# Nanobody variants against Ribonuclease P protein component 4

The target was Ribonuclease P protein component 4 from *Methanosarcina mazei*.

Target sequence: MPRAARKQQKNLIQNIAVQRMWRLFERAKVELPENPERSRHYVQLIRNISMRNRISIPREIKSRICKHCYSFLTPGYNARYRLNEGFVVITCEHCGKEMRYPYKKLK

Starting nanobody, numbered sequentially rather than by an antibody scheme: QLQLVESGGGLVQAGGSLRLSCTASGSTHIMGWFRQGPGKEREFVASIYWKSGSTYYVDSVKGRFTISRDNAKNTLYLQMNSLKSEDTAVYYCAAIPSRDERKYSHWGKGTRVTVSS

Predicted complex (target, then binder):
Amino acid sequence: MPRAARKQQKNLIQNIAVQRMWRLFERAKVELPENPERSRHYVQLIRNISMRNRISIPREIKSRICKHCYSFLTPGYNARYRLNEGFVVITCEHCGKEMRYPYKKLK
Amino acid sequence: QLQLVESGGGLVQAGGSLRLSCTASGSTHIMGWFRQGPGKEREFVASIYWKSGSTYYVDSVKGRFTISRDNAKNTLYLQMNSLKSEDTAVYYCAAIPSRDERKYSHWGKGTRVTVSS
């Protein structure tokens, strides 16, 4: 394949994979209160897409996933979010563990 | 074996209030209320994380229903205010018993709520 055609094919595959991750994200969110097991299954599918395609999970989605127990996280329900000196600190209510992510400073 | 027993259902006029109770025979991780109206599928109403007290509600009951618990009595409550005819249903108490589980695996037998016009 010509170099330009190979780049176009990779971009298309990545776009499709990211679109699938966002659709699964919405399903995980909707299912969480009624069916936490099914919600977690959708989170696992997001992780599988990321691993299979070697594509990073978007930051907005990653911050809504417990990296310890893989629960989908809804602020004020099963997750507490707080700011701590340049980090967003997320506590998962299901497993009790914390995660830390850097954030941009407010102006 | 974890057992859940609901009480407090009854007949009430639209605009009225009713409080449901559910006593659990053992410890739980998440408890919730579900309901099934005539000819409808069972639907989620509200849930509470037992230890932290964090709550969640479906949009149709926000501001009208309040889920709460009494840790000492192992009892879950649902305070239902401003009741509407569409709230008519059998209400079920349900539990996810431990952090190792993610399914509402324990259910009460239900308590009937009828809202008259």
């Amino acid at each position: 394949m010509p170099r330009a055609a190979r780049k176009q094919q990779k971009n298309l595959i990545q776009n499709i994979a990211v679109q699938r991750m966002w659709r699964l994200f919405e399903r995980a969110k909707v299912e969480l209160p009624e069916n936490p097991e099914r919600s977690r299954h959708y989170v696992q599918l997001i992780r599988n897409i990321s691993m299979r395609n070697r594509i990073s999970i978007p930051r907005e989605i990653k911050s809504r996933i417990c990296k310890h127990c893989y629960s989908f996280l809804t602020p004020g329900y099963n997750a507490r979010y707080r700011l701590n000196e340049g980090f967003v600190v997320i506590t998962c209510e299901h497993c009790g563990k914390e995660m830390r992510y850097p954030y941009k400073k407010l102006k | 074996q974890l057992q859940l027993v609901e009480s407090g259902g009854g007949l009430v006029q639209a605009g009225g209030s009713l409080r449901l109770s559910c006593t659990a025979s053992g410890s739980t991780h998440i408890m919730g209320w579900f309901r099934q109206g005539p000819g409808k599928e069972r639907e989620f109403v509200a849930s509470i994380y037992w230890k932290s007290g964090s709550t969640y509600y479906v949009d149709s009951v926000k501001g009208r229903f309040t889920i709460s618990r009494d840790n000492a009595k192992n009892t879950l409550y649902l305070q239902m205010n401003s009741l509407k005819s569409e709230d008519t249903a059998v209400y079920y108490c349900a539990a996810i018993p431990s952090r190792d589980e993610r399914k509402y695996s324990h259910w009460g037998k239900g308590t009937r709520v009828t809202v008259s016009s």

All structures and binding outcomes here are computed predictions, with no experimental measurements behind them.

## Mutant 1: R102P/K103E

In the starting binder, R102 lay against target P36, E37, R40 and H94 and hydrogen-bonded to S71 and the backbones of E37 and C69. Binder K103 formed a salt bridge with target E37. Carrying R102P/K103E, the binder was predicted to bind far more weakly than the start. No reliable pose emerged. Proline lacks a backbone NH and glutamate could repel E37, so either change might have contributed.

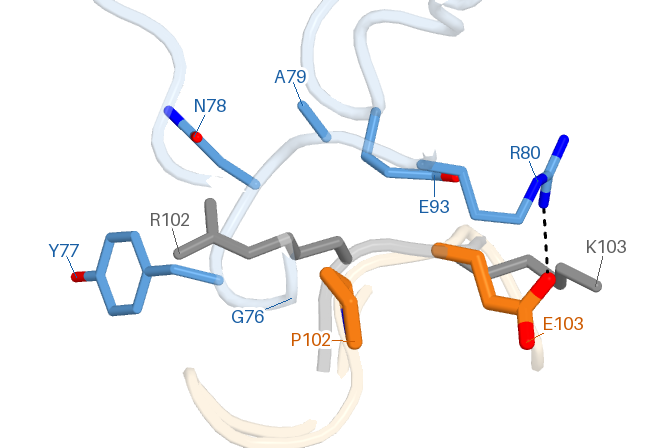
R102P/K103E near target G76, Y77, N78 and E93, with the old binder overlaid on the new pose, old side chains gray, new ones orange and target residues blue. Each close-up shows one of several predicted models, with close polar atoms joined by dashes; the text counts only contacts that most of the models share.

## Mutant 2: S47Y

Binder S47 hydrogen-bonded to target Y77. Modelled binding for S47Y showed a large loss relative to the start. The binder could not be placed with confidence, but a bulky ring may not have fitted where the small serine met Y77.

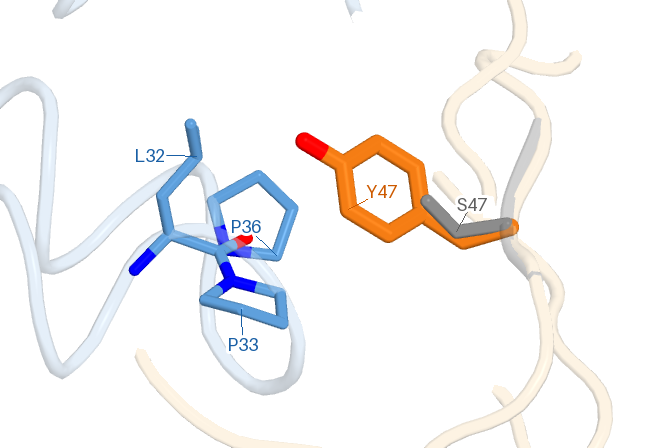
S47Y with target L32, P33 and P36, the old binder overlaid on the new pose.

## Mutant 3: R102Y

Tyrosine replaced binder R102, which had spanned the target's helical E37 and loop residues C69, S71 and H94. This mutant was expected to associate far less readily than the start. Its pose was uncertain. Losing arginine's hydrogen bonds to C69 and S71 may have been costly in an otherwise unchanged binder.

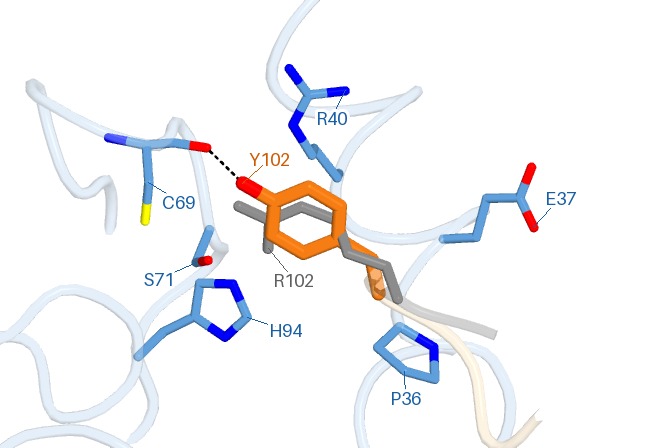
R102Y with target P36, E37, R40, C69, S71 and H94.

## Mutant 4: H29Y/R102Y

The same change at 102 was paired with tyrosine in place of binder H29, which had rested against target H94. H29Y/R102Y was predicted to lower affinity sharply from the start. No dependable pose was found, and the larger ring at 29 evidently did not make up for R102Y.

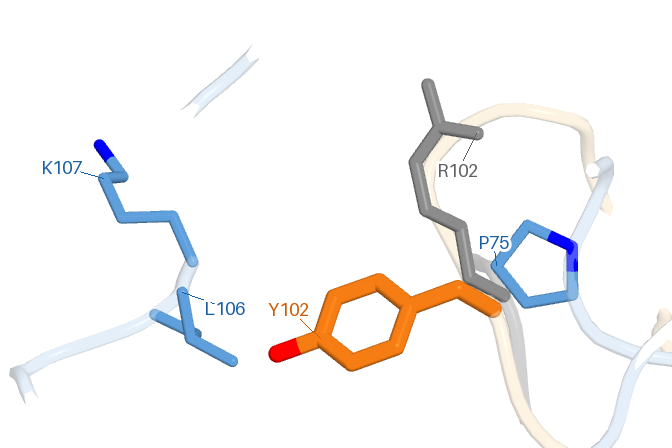
R102Y in this double mutant, with target P75, L106 and K107 and the old binder overlaid on the new pose.

## Mutant 5: K103R

Binder K103 touched target E37 and paired with its charge. With K103R, the computed interaction about matched that of the start, which remained the best design so far. R103 still touched E37 but formed no salt bridge, suggesting that the bridge contributed little.

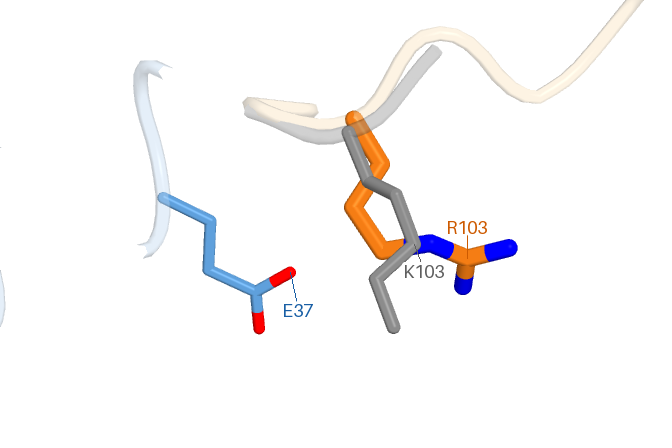
K103R with target E37.

## Mutant 6: S52Y/K103V

Binder S52 only grazed target E93, while binder K103 held its salt bridge to target E37. Predicted binding for S52Y/K103V was on a par with the start, and neither change was kept. Y52 lay against target R80 and E93 and hydrogen-bonded to R80, while V103 touched E37 without charge pairing. Either both changes mattered little or their effects cancelled.

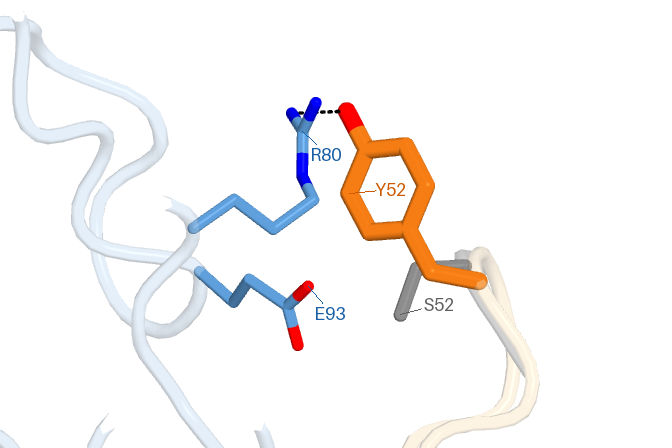
S52Y with target R80 and E93.

## Mutant 7: Y49M/S52R

Binder Y49 nestled against target Y77, N78 and E93, and binder S52 brushed E93. Y49M/S52R was expected to associate less readily than the start. There was no trustworthy pose to inspect. Flexible methionine may have replaced the aromatic ring poorly, though its effect could not be separated from that of S52R.

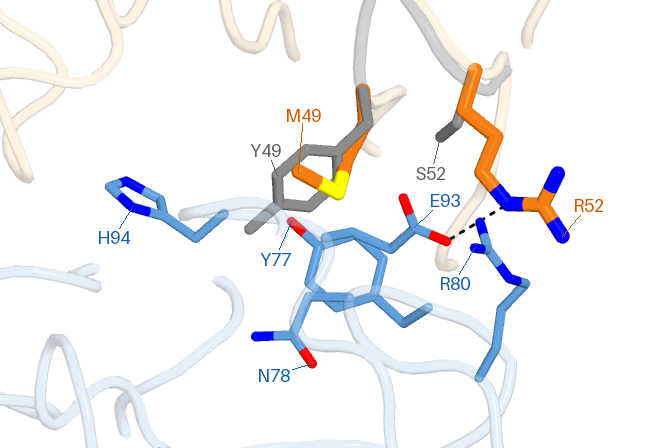
Y49M/S52R with target Y77, N78, R80, E93 and H94.

## Mutant 8: H29Y/R102P

Binder H29 and R102 both touched target H94, and R102 also shared a backbone hydrogen bond with target E37. H29Y/R102P was computed to be strongly affinity-lowering relative to the start. Its placement was unresolved. Proline, shared with mutant 1, was a plausible cause, but this pair did not isolate it.

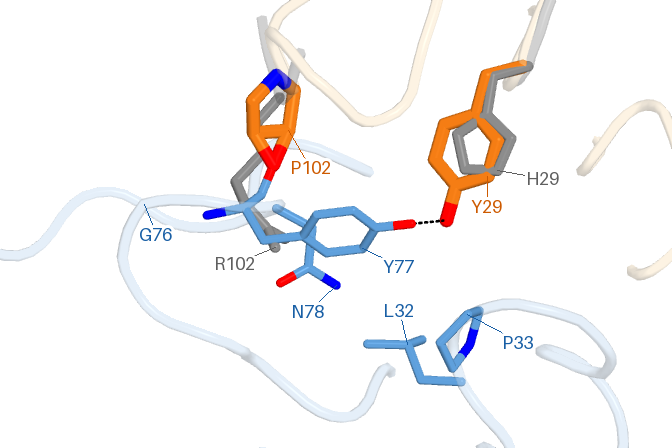
H29Y/R102P with target L32, P33, G76, Y77 and N78, the old binder overlaid on the new pose.

## Mutant 9: R102P

Here the only change was at binder R102, the hydrogen-bonding partner of target E37, C69 and S71. Carrying R102P, the binder formed a far weaker predicted interaction than the start. Again no pose was reliable. Proline alone was thus enough for a large loss, probably because it removed a long side chain and constrained the loop.

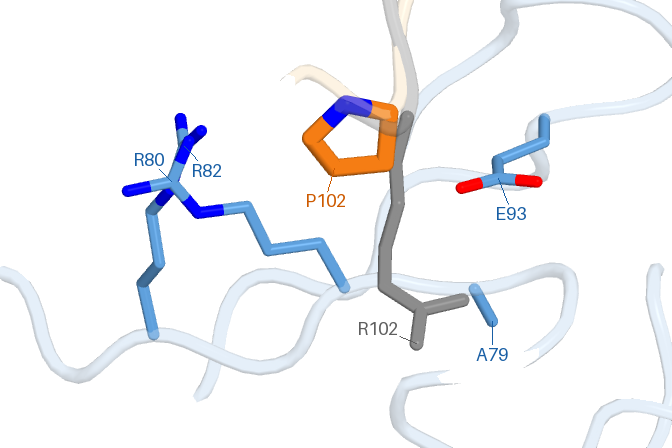
R102P with target A79, R80, R82 and E93, the old binder overlaid on the new pose.

## Mutant 10: R99Y/R102Y

Binder R99 hydrogen-bonded through its backbone to target H94. Binder R102, alongside its other contacts, held its positive charge close to that of target R40. For R99Y/R102Y, modelled binding showed a gain over the start, making it the best design so far.

Y99 kept the bond to H94, and Y102 kept the backbone bond to target E37 while lying against E37, R40 and H94. Binder Y49 and Y104 gained contacts with target H94 and P36, respectively, and binder K103 lost its salt bridge. Relief of repulsion near R40 may have helped, but R102Y alone had fared very poorly. R99Y therefore made the difference when Y102 was present, for reasons its own contacts did not explain.

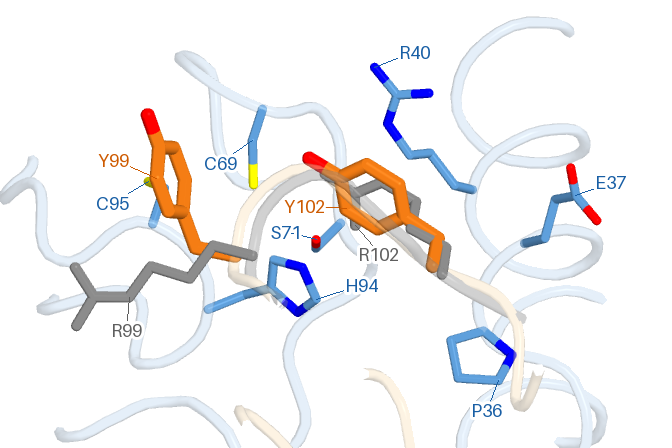
R99Y/R102Y with target P36, E37, R40, C69, S71, H94 and C95.

## Mutant 11: S54W/S98T

In the R99Y/R102Y binder, S54 skimmed target G76, Y77, R80 and E93, and S98 just reached target H94. With S54W/S98T added, the binder was expected to associate far less readily than the best design so far.

W54 pressed against G76, R80 and E93 and hydrogen-bonded to E93, while T98 made no consistent contact. Binder F44 gained a backbone hydrogen bond to target E34, but binder S47 lost its bond to target Y77 and binder Y49 lost contact with H94. Tryptophan's bulk may have displaced the binder, although S98T could also have contributed.

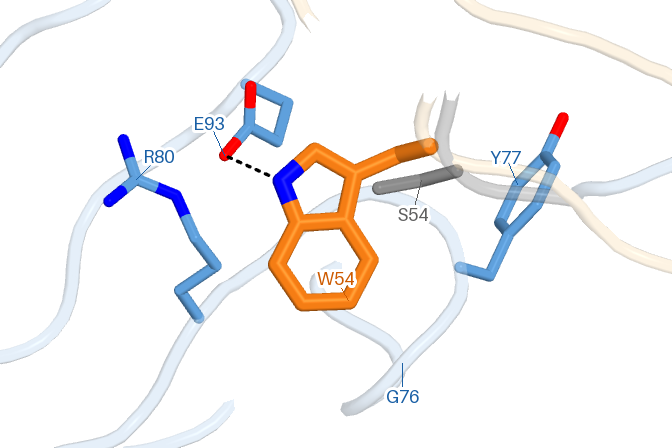
S54W with target G76, Y77, R80 and E93.

## Mutant 12: H29V

In the best design so far, binder H29 touched target H94 and hydrogen-bonded to its backbone. H29V was predicted to roughly preserve affinity and was not carried forward. V29 still touched H94 without the hydrogen bond. Binder Y99 gained packing against H94, and binder F34 lost contact with target E34. A nonpolar contact at 29 seemed sufficient.

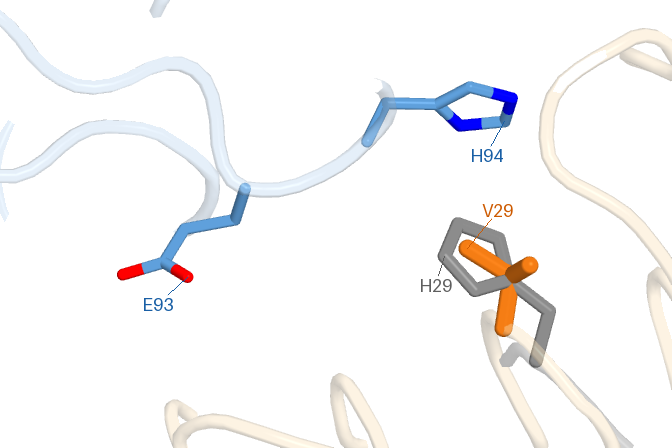
H29V with target E93 and H94.

## Mutant 13: S54G/E101S

Binder S54 made only glancing contact with target G76, Y77, R80 and E93, and the backbone of binder E101 hydrogen-bonded to target H94. Carrying S54G/E101S, the binder formed a far stronger predicted interaction than the best design so far, and both changes were kept.

G54 grazed G76 and Y77, and S101 retained the bond to H94. The new contacts came from neighbours: binder T55 formed a backbone-to-backbone hydrogen bond with target G76, while binder S52 and Y56 settled against target E93 and T74, respectively. Glycine may have let this loop approach more closely, and serine removed a negative charge facing a site with several glutamates. Neither change was tested alone.

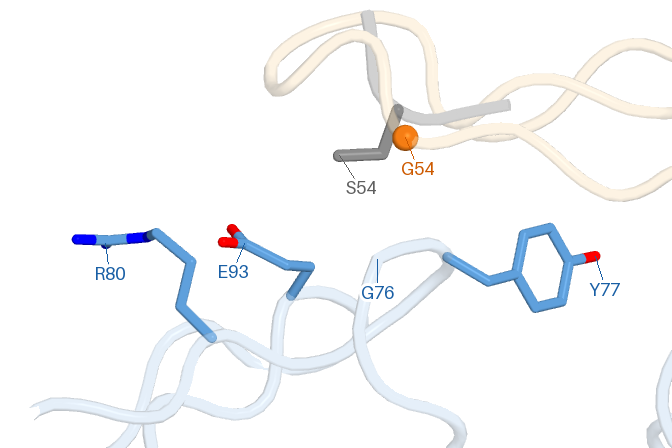
S54G with target G76, Y77, R80 and E93.

## Mutant 14: T55A/Y102P

Binder T55 held the backbone bond to target G76, and binder Y102 now lay against target P36, E37, R40 and H94. Computed binding for T55A/Y102P showed a large loss relative to the best design so far.

A55 lost the bond to G76. P102 kept its contact and backbone bond with E37 and added a backbone bond to R40, but gave up the ring's wider packing. Binder S47 and Y56 lost packing against target Y77 and T74, respectively, and binder S101 lost its bond to H94. New contacts from binder H29 and Y99 around target H94 and C95 apparently did not compensate. The earlier mutants cast suspicion on proline, though T55A may have shared the blame.

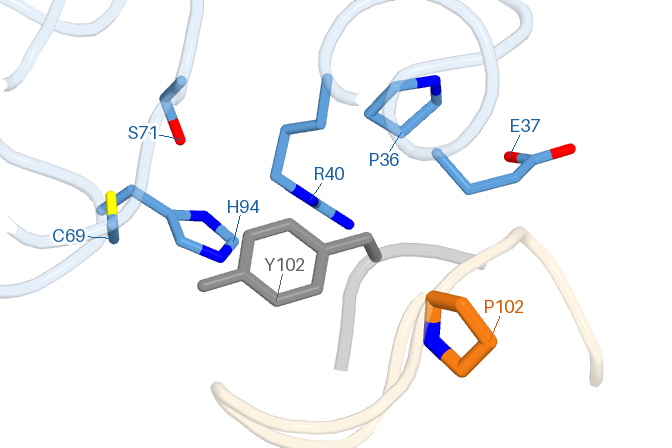
Y102P with target P36, E37, R40, C69, S71 and H94.

## Mutant 15: I30V

Binder I30 lay at the edge of contact with target Y77 and H94. I30V was predicted to enhance affinity over the best design so far and was kept. V30 touched the same residues just as lightly, so the contacts did not explain the gain. The shorter side chain may have let its neighbours settle better.

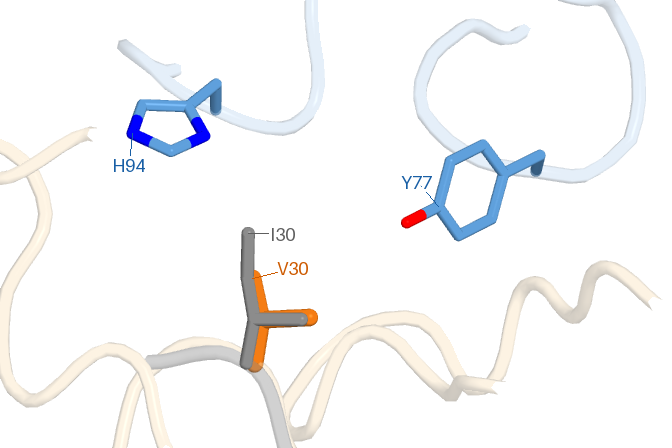
I30V with target Y77 and H94.

## Final design: I30V/S54G/R99Y/E101S/R102Y

Mutant 15 was the best overall, with a confidently modelled interface and far better predicted binding than the start.

Final sequence: QLQLVESGGGLVQAGGSLRLSCTASGSTHVMGWFRQGPGKEREFVASIYWKSGGTYYVDSVKGRFTISRDNAKNTLYLQMNSLKSEDTAVYYCAAIPSYDSYKYSHWGKGTRVTVSS

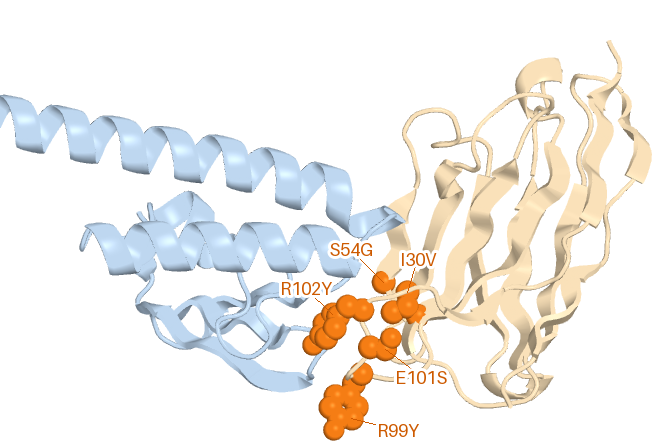
The whole final complex, with the target pale blue, the binder pale orange and the I30V/S54G/R99Y/E101S/R102Y side chains as orange spheres.

## What this target wants from a binder

The predictions favored aromatic side chains against the target's helical residues: binder F34 on target E34, F44 on P33 and E34, Y56 on P33, and Y104 on P36. Binder position 102 joined this patch to the target's loops, with a large side chain reaching C69 and H94 and a backbone bond to E37. Tyrosine was favored there only in designs that also carried Y99.

Along the target's loops, the predictions favored a small hydrogen-bonding S47 facing target Y77, an aromatic Y49 spanning Y77, N78, E93 and H94, and backbone bonds from binder T55 to G76 and from binder Y99 and S101 to H94. Smaller binder residues were preferred at 30 and, as a pair, at 54 and 101. Binder position 29 tolerated valine, and the salt bridge from 103 appeared dispensable.

The predictions argued against proline at 102, tyrosine at 47, R102Y without R99Y, and the pairs Y49M/S52R and S54W/S98T. Extra contacts from bulky residues near target R80 and E93 came with no predicted gain in the pairs tested.